A helical minibinder on a Gemmatimonas DsbD domain protein

The surface covered by the binder was a patch of β-strands and a neighboring loop, where exposed valines lay among arginines and glutamates. It belonged to a protein-disulfide reductase DsbD domain-containing protein from Gemmatimonas sp., and the sequence used may represent a single domain.

The target sequence was: MTRTARWWALPRAVLMIAVSGVASAQPAVTARSAHVEAAVVERGVGRVAVGRTVRDRRVLVLTVADGWHIYGTHSGNSGIPTRLQWTMALPARVTEVQWPMPNTAVRGRDTTFEYEGEVAVPFTIETVGAPKASSHAVDITLGVCRDVCLPERLRVVFRTR

The starting binder, of 63 residues, was: SDFSDSDLSNFSKKELKAILKAYQRFLKEAEEEEEEEEEDEEIEEEIEFLKKAIAQIRKALKQ

The two are predicted to dock like this:
Amino acid sequence: MTRTARWWALPRAVLMIAVSGVASAQPAVTARSAHVEAAVVERGVGRVAVGRTVRDRRVLVLTVADGWHIYGTHSGNSGIPTRLQWTMALPARVTEVQWPMPNTAVRGRDTTFEYEGEVAVPFTIETVGAPKASSHAVDITLGVCRDVCLPERLRVVFRTR
Amino acid sequence: SDFSDSDLSNFSKKELKAILKAYQRFLKEAEEEEEEEEEDEEIEEEIEFLKKAIAQIRKALKQ
């Protein structure tokens, strides 16, 4: 009756291959929330400038789930603006963040500035002296919307050399 | 220096296209800066780096 199924109760289901697949889906510089993925493109080796300001150009990529949208840093008369907060290893600092032109959306009385899909956001890091291996972070606070709007937060850790 | 293969292999083709546009914008800005500021070796090195990066992103898109 039920005793023959005992071998199936403790099987190589322990091998839960699906569990190991989850671990391999997240690169070191990628963060995910429910509807947004964020990553910083790493360049490998930064520039060396002896006794001068060093400029390092990077790209933040936001990937928004299909059918959802986020807002620009100015959302319009509605929506939750996207905000970036940088935690930089001194003396490095972010000097420019270049959001691409958003789409203008009109829904009833609301006009908003929105992004869908993949959003590449160039940014510039300035520092002084010879490059040192350093870790930095960006905290991303945004609203992601479809029929409803949800606040989401992500933190991306990235390195410069 | 250049992207490694692992740096780009984690991005989808759509993400790579967005990244390509961002790097092309960097290149345009660096080229405009070169026209305004004569004799800047750092700008010339940045332009060379950006051209190499763009070529590598285009190569990744062909995969």

Nothing was measured in a lab, and every structure and outcome here is a computed prediction. Each variant was compared with the parent sequence, meaning the best design up to that point, and its substitutions were carried forward only if it did better.

At the start, the binder's second helix lay across the strands, with E15, I19, A22, Y23 and F26 against target V41, V59, V61 and P122. Binder F3 and F11 reached target V41 from loops, while E29, E33 and E46 paired with target arginines.

The E33D variant was predicted to lose affinity for the target. Binder E33, in the second helix, had formed a salt bridge with target R55, and with aspartate there the complex could not be modeled reliably. Aspartate keeps the charge but is a methylene shorter and less comfortable in a helix, so reach or helix stability may have suffered.

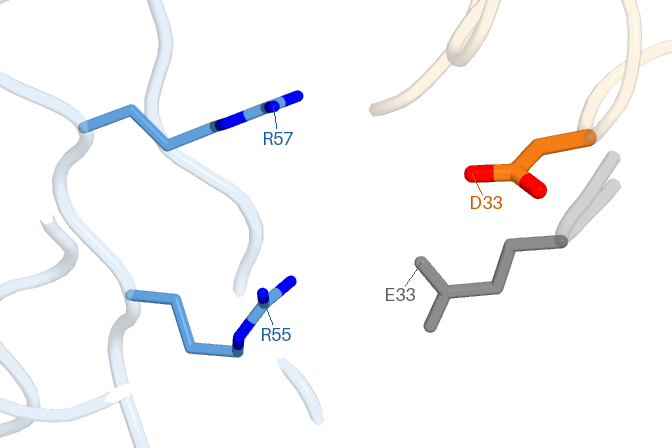
Binder E33D near target R55 and R57, with the old side chain gray, the new one orange and target residues blue. The close-ups each come from a single predicted structure, whose polar contacts are dashed; the text goes by what most predictions agree on, which may be fewer bonds.

In the model, E42F probably lowered affinity. Binder E42, in the third helix, had only grazed target R47 and A49, and the variant had no dependable binding arrangement. So marginal a contact explains little, although an aromatic ring may be a poor replacement for a carboxylate near an arginine.

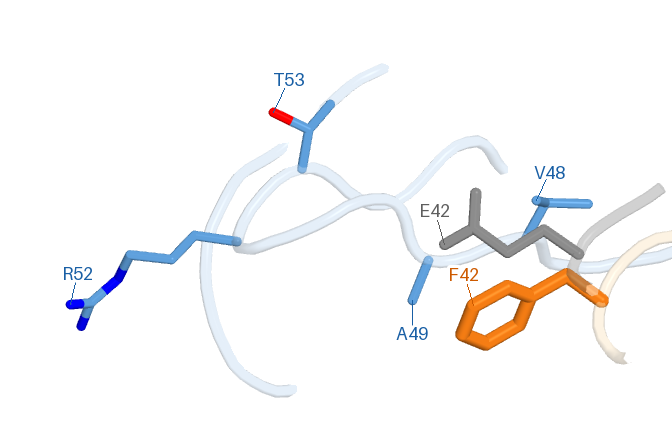
Binder E42F with target V48, A49, R52 and T53.

The pair A22I and F26I was classed as strongly affinity-reducing in the prediction. In the parent sequence, both second-helix residues rested on target V59 and P122, and F26 also lay against R57 and R58. No convincing complex emerged afterward. Isoleucine could have crowded the space that alanine occupied, or failed to replace the broad face of the phenyl ring, but the two effects could not be separated.

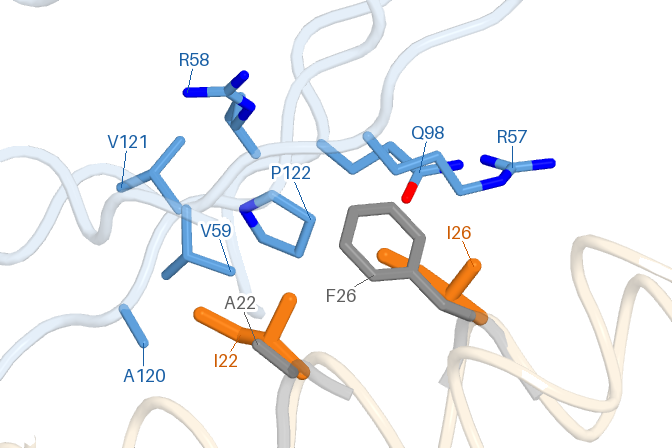
Binder A22I and F26I, laid onto the parent pose, with target R57, R58, V59 and P122.

For the variant with D7Q and Y23L, predicted binding deteriorated sharply. Binder D7, in the first helix, had sat close to the like charge of target E42, while Y23, in the second, leaned on target V59. The variant's placement was uncertain. Removing a repulsion ought to be harmless, which casts suspicion on the loss of the tyrosine ring, although neither substitution was tried alone.

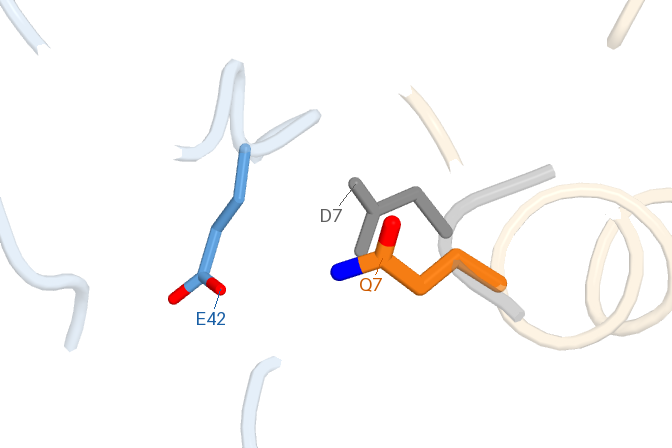
Binder D7Q, laid onto the parent pose, with target E42.

When E46V was modeled, it appeared to impair binding severely. From the third helix, binder E46 had lain against target R47 and formed salt bridges with both R47 and R57. With valine, no trustworthy complex was found. A short, branched hydrocarbon offers nothing to a guanidinium group, so this basic edge of the site probably needed the acid.

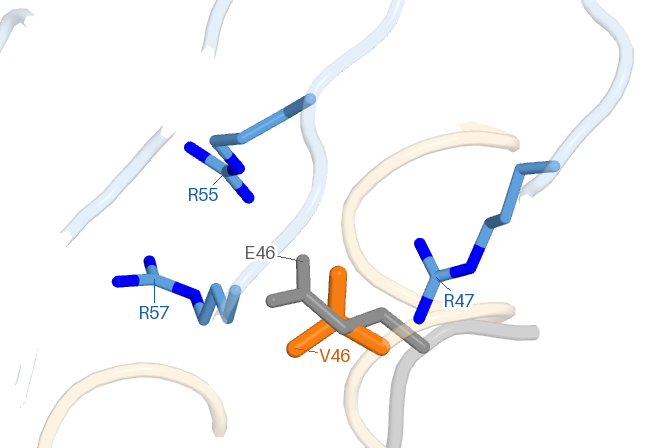
Binder E46V, laid onto the parent pose, with target R47, R55 and R57.

One would expect the F11R variant to bind much more weakly than the parent sequence. Binder F11, in the loop before the second helix, had covered target A39 and V41, and the arginine variant could not be positioned with any assurance. Those small nonpolar side chains suit a phenyl ring and would give a charged group little compensation for leaving water.

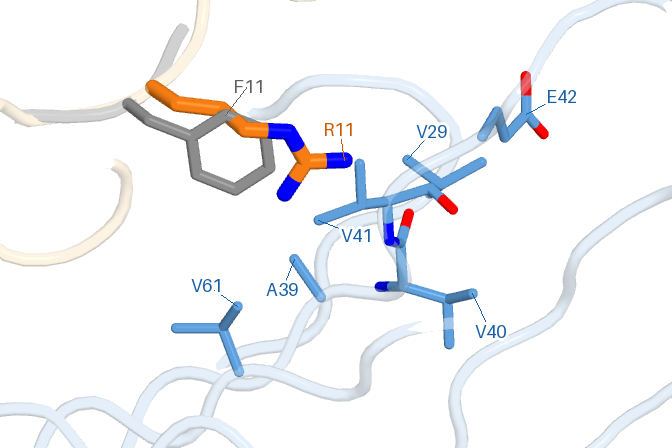
Binder F11R, laid onto the parent pose, with target A39, V41 and V61.

The variant combining F11L and E42Q was predicted to lose much of its affinity. It gave no reliable structure in which to follow binder F11's contacts with target A39 and V41, or binder E42's faint ones with target R47 and A49. Leucine may have been too small to stand in for the ring. However, both variants that removed the charge at binder position 42 fared poorly, so E42Q may have contributed.

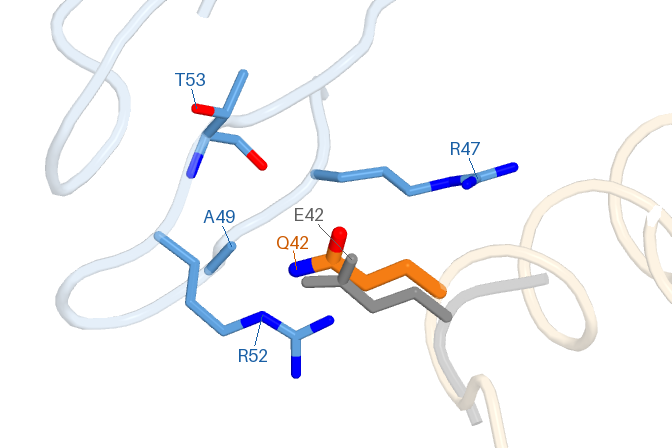
Binder E42Q, laid onto the parent pose, with target R47, A49, R52 and T53.

According to the model, S1E probably boosted affinity, and this variant became the parent sequence. At the binder's N-terminus, serine had brushed target R43 and V45, whereas glutamate brushed only R43. Elsewhere, binder D7 was no longer near target E42, but E29 lost a hydrogen bond to target Q98 and E46 lost its salt bridge to target R57. These contacts do not clearly explain the gain, though a general attraction between the new acid and R43 is plausible.

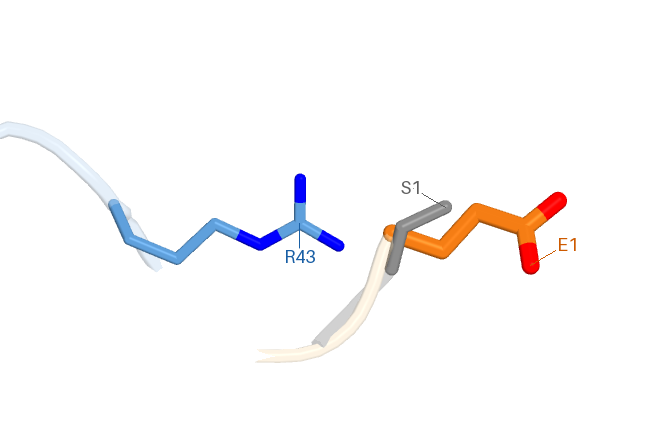
Binder S1E beside target R43, with the old binder laid onto the new pose.

Together, S9W and E33W fell in the strongly affinity-reducing class when computed. Binder S9, in the first helix, had no consistent contact with the target, while E33 now formed salt bridges with both target R47 and R55. The double variant found no well-defined place on the target. Losing those ion pairs is the simpler explanation, but a bulky indole at position 9 could also have done harm.

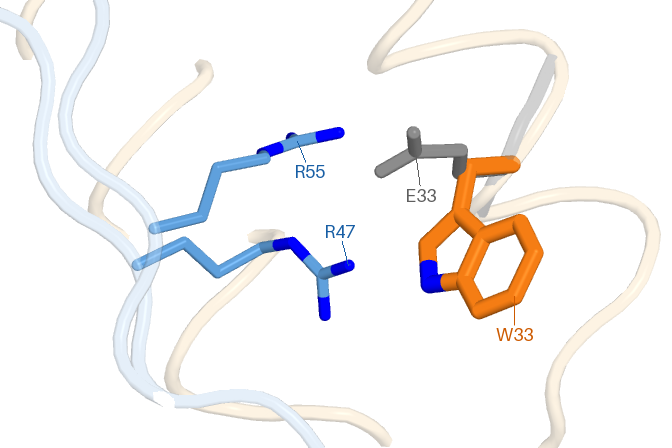
Binder E33W, laid onto the parent pose, with target R47 and R55.

For the E29K variant, modeled binding deteriorated. Reversing this second-helix charge exchanged a salt bridge to target R57 for one to target E96, and the binder shifted. Binder A22 gained contact with target P122, A53 reached target V45, and E46 paired with target R57. Against that, F11 left target A39, F26 left target V59, and Y23 lost a hydrogen bond to the backbone of target R43. The new ion pair apparently did not make up for dislodging the aromatic residues.

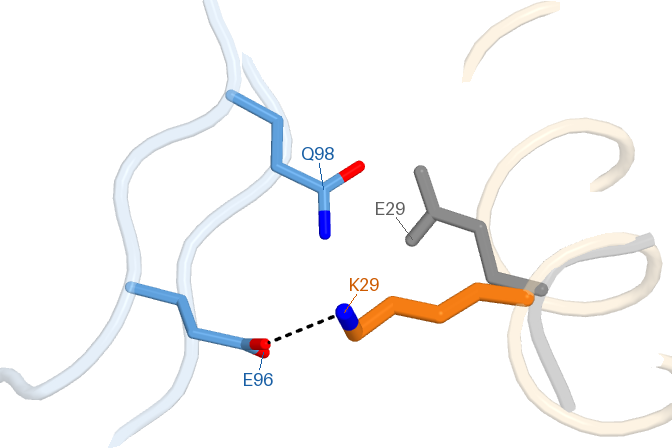
Binder E29K with target E96 and Q98, the old binder laid onto the new pose.

Modeling E33Q suggested that it greatly impaired binding. Glutamine is about the size of glutamate and can still form hydrogen bonds, but it cannot make the salt bridges that binder E33 had with target R47 and R55. No credible complex was obtained. This nearly pure removal of charge argued that the carboxylate mattered, and the earlier aspartate result suggested that its reach did too.

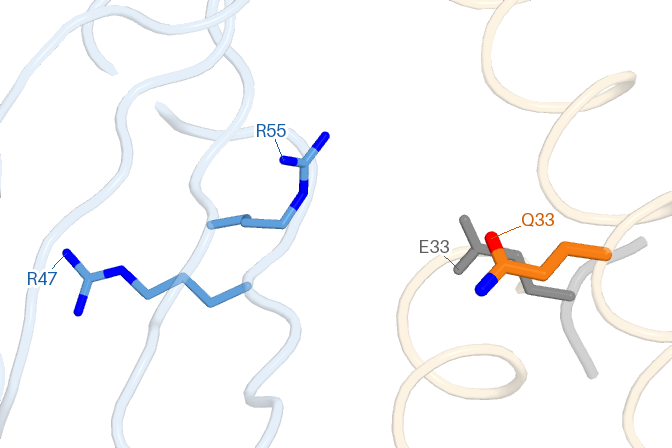
Binder E33Q with target R47 and R55.

The E46A variant would be expected to bind far more weakly than the parent sequence. Binder E46 had been lying against target V45 and R47, with a salt bridge to the latter, and truncating it left the binding arrangement unresolved. Alanine is small and favors helices, so branching or poor helix propensity could not account for both this result and the valine one. The missing acidic side chain could.

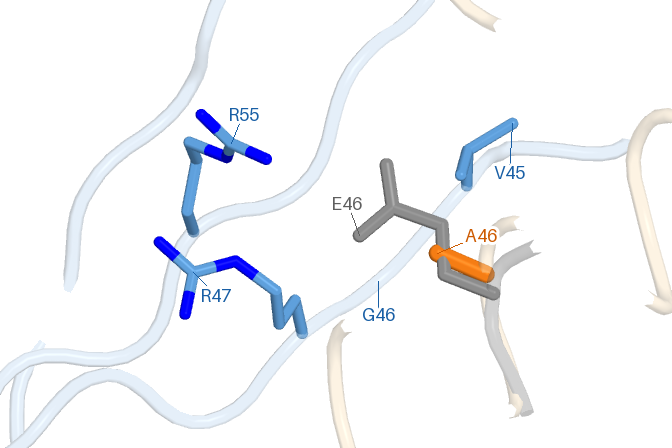
Binder E46A, laid onto the parent pose, with target V45, G46, R47 and R55.

The variant with A18V and A53N was predicted to gain a great deal of affinity, and it became the parent sequence, with E1 retained. Binder A18, in the second helix, had scarcely reached target E118 and A120, whereas valine sat against both. Position 53, in the third helix, had no persistent target contact before or after. Binder E15 lost contact with target E118, and F49 with target V45. Valine's extra methyl groups plausibly filled a gap over A120 and the aliphatic part of E118, but without single variants the credit belongs to the pair.

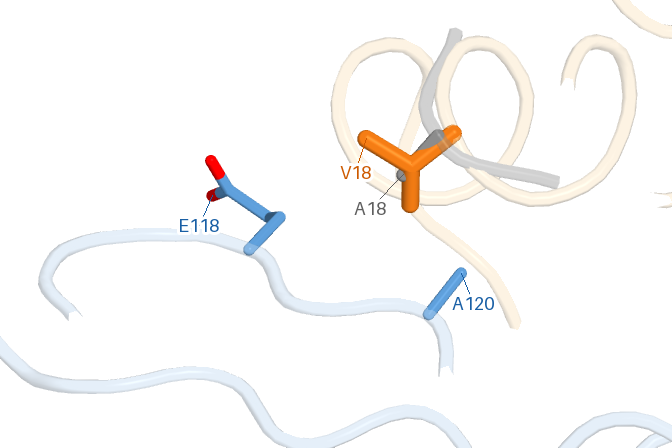
Binder A18V with target E118 and A120.

By the model's account, F26W probably lowered affinity a great deal. The phenyl ring of binder F26 had been seated among target R57, V59 and P122, and with tryptophan the complex could not be defined with confidence. Aromatic character alone was apparently insufficient, perhaps because the larger indole kept the helix from lying properly on the strands.

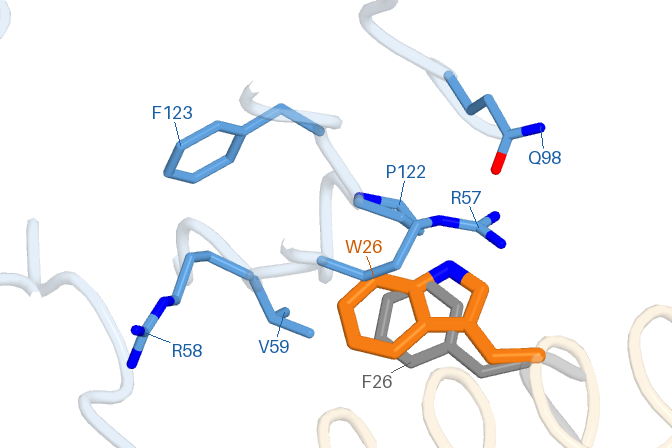
Binder F26W, laid onto the parent pose, with target R57, R58, V59 and P122.

The combination of D7E and F26W was computed to be strongly affinity-reducing. Here the binder settled in a shifted position. Binder D7 had lacked a steady partner, but E7 lay against target R43 and hydrogen-bonded to the backbone of target E42 and R43. W26 kept the contacts with target R57, V59 and P122 and added V45. Meanwhile, binder A22 and Y23 both came off target V59, and E29 lost its salt bridge to target R57. This fitted the idea that the indole displaced the helix, at a cost the new contacts did not repay.

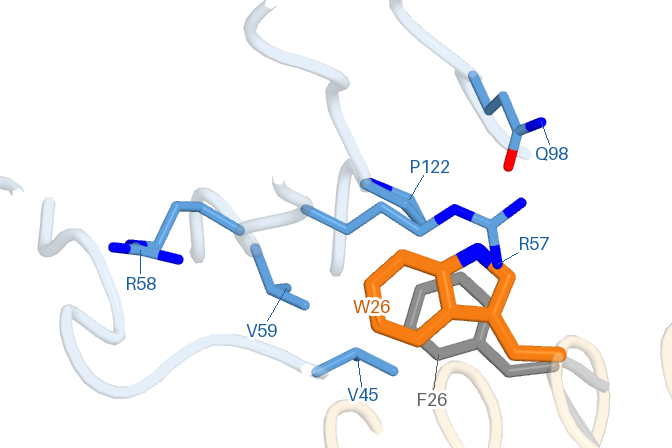
Binder F26W with target V45, R57, V59 and P122, the old binder laid onto the new pose.

For the A22P variant, binding was predicted to deteriorate severely. Binder A22 had rested on target V59 from the middle of the second helix, and no reliable complex remained. Proline cannot donate a backbone hydrogen bond and tends to kink a helix, so it probably disturbed the segment that carried most of the interface.

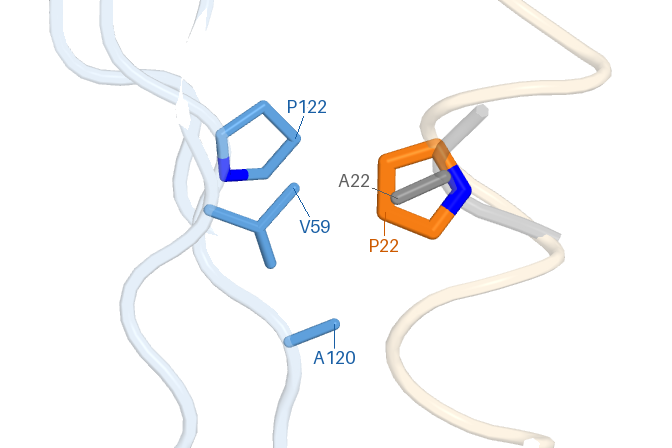
Binder A22P, laid onto the parent pose, with target V59, A120 and P122.

In the modeled complex, E46D appeared to impair binding. In this parent sequence, binder E46 formed a salt bridge with target R55, whereas the shorter aspartate paired with target R47 and lay against it and V45. The loss was milder than those with valine or alanine, although they were made in earlier parents. Keeping the charge seemed to preserve a bound arrangement, while glutamate's length suited this cluster of arginines better.

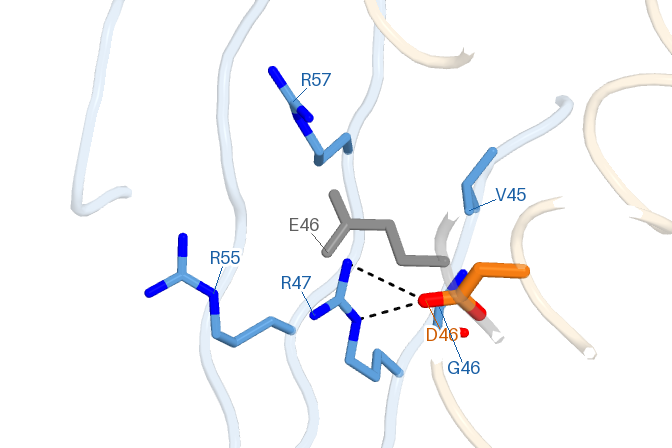
Binder E46D with target V45, R47, R55 and R57.

The best design overall carried S1E, A18V and A53N. Its interface was modeled with confidence, and it was predicted to bind far better than the starting binder.

Its sequence was: EDFSDSDLSNFSKKELKVILKAYQRFLKEAEEEEEEEEEDEEIEEEIEFLKKNIAQIRKALKQ

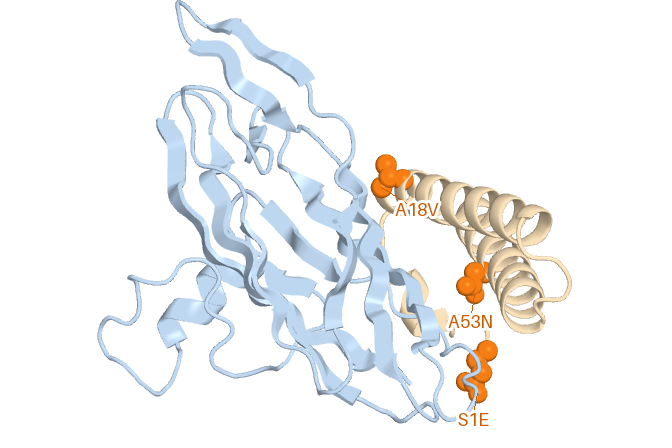
The final complex, with the target pale blue, the binder pale orange and side chains that differ from the start as orange spheres.

For this target, the predictions favored an unbroken helix laid closely over the valine-rich strands. At the center, they favored binder F26 against target R57, V59 and P122, with a small A22 and an aromatic Y23 on V59, and I19 on V41 and V61. Binder F11 covered target A39 and V41, and F3 lay on V41 and R43. Valine at binder position 18 fitted against target E118 and A120, though it was only tried alongside N53. Binder F3 and I19 were never varied, nor were K14, on target E118, and E15, which hydrogen-bonded to target T63.

Around that core, the predictions favored glutamates facing the target's arginines: binder E29 toward R57, E33 and E46 toward R55 and R47, and, less clearly explained, E1 near R43. They disfavored shortening or neutralizing the acids at binder positions 33 and 46, reversing the charge at 29, and placing phenylalanine at 42, arginine at 11, proline at 22 or tryptophan at 26.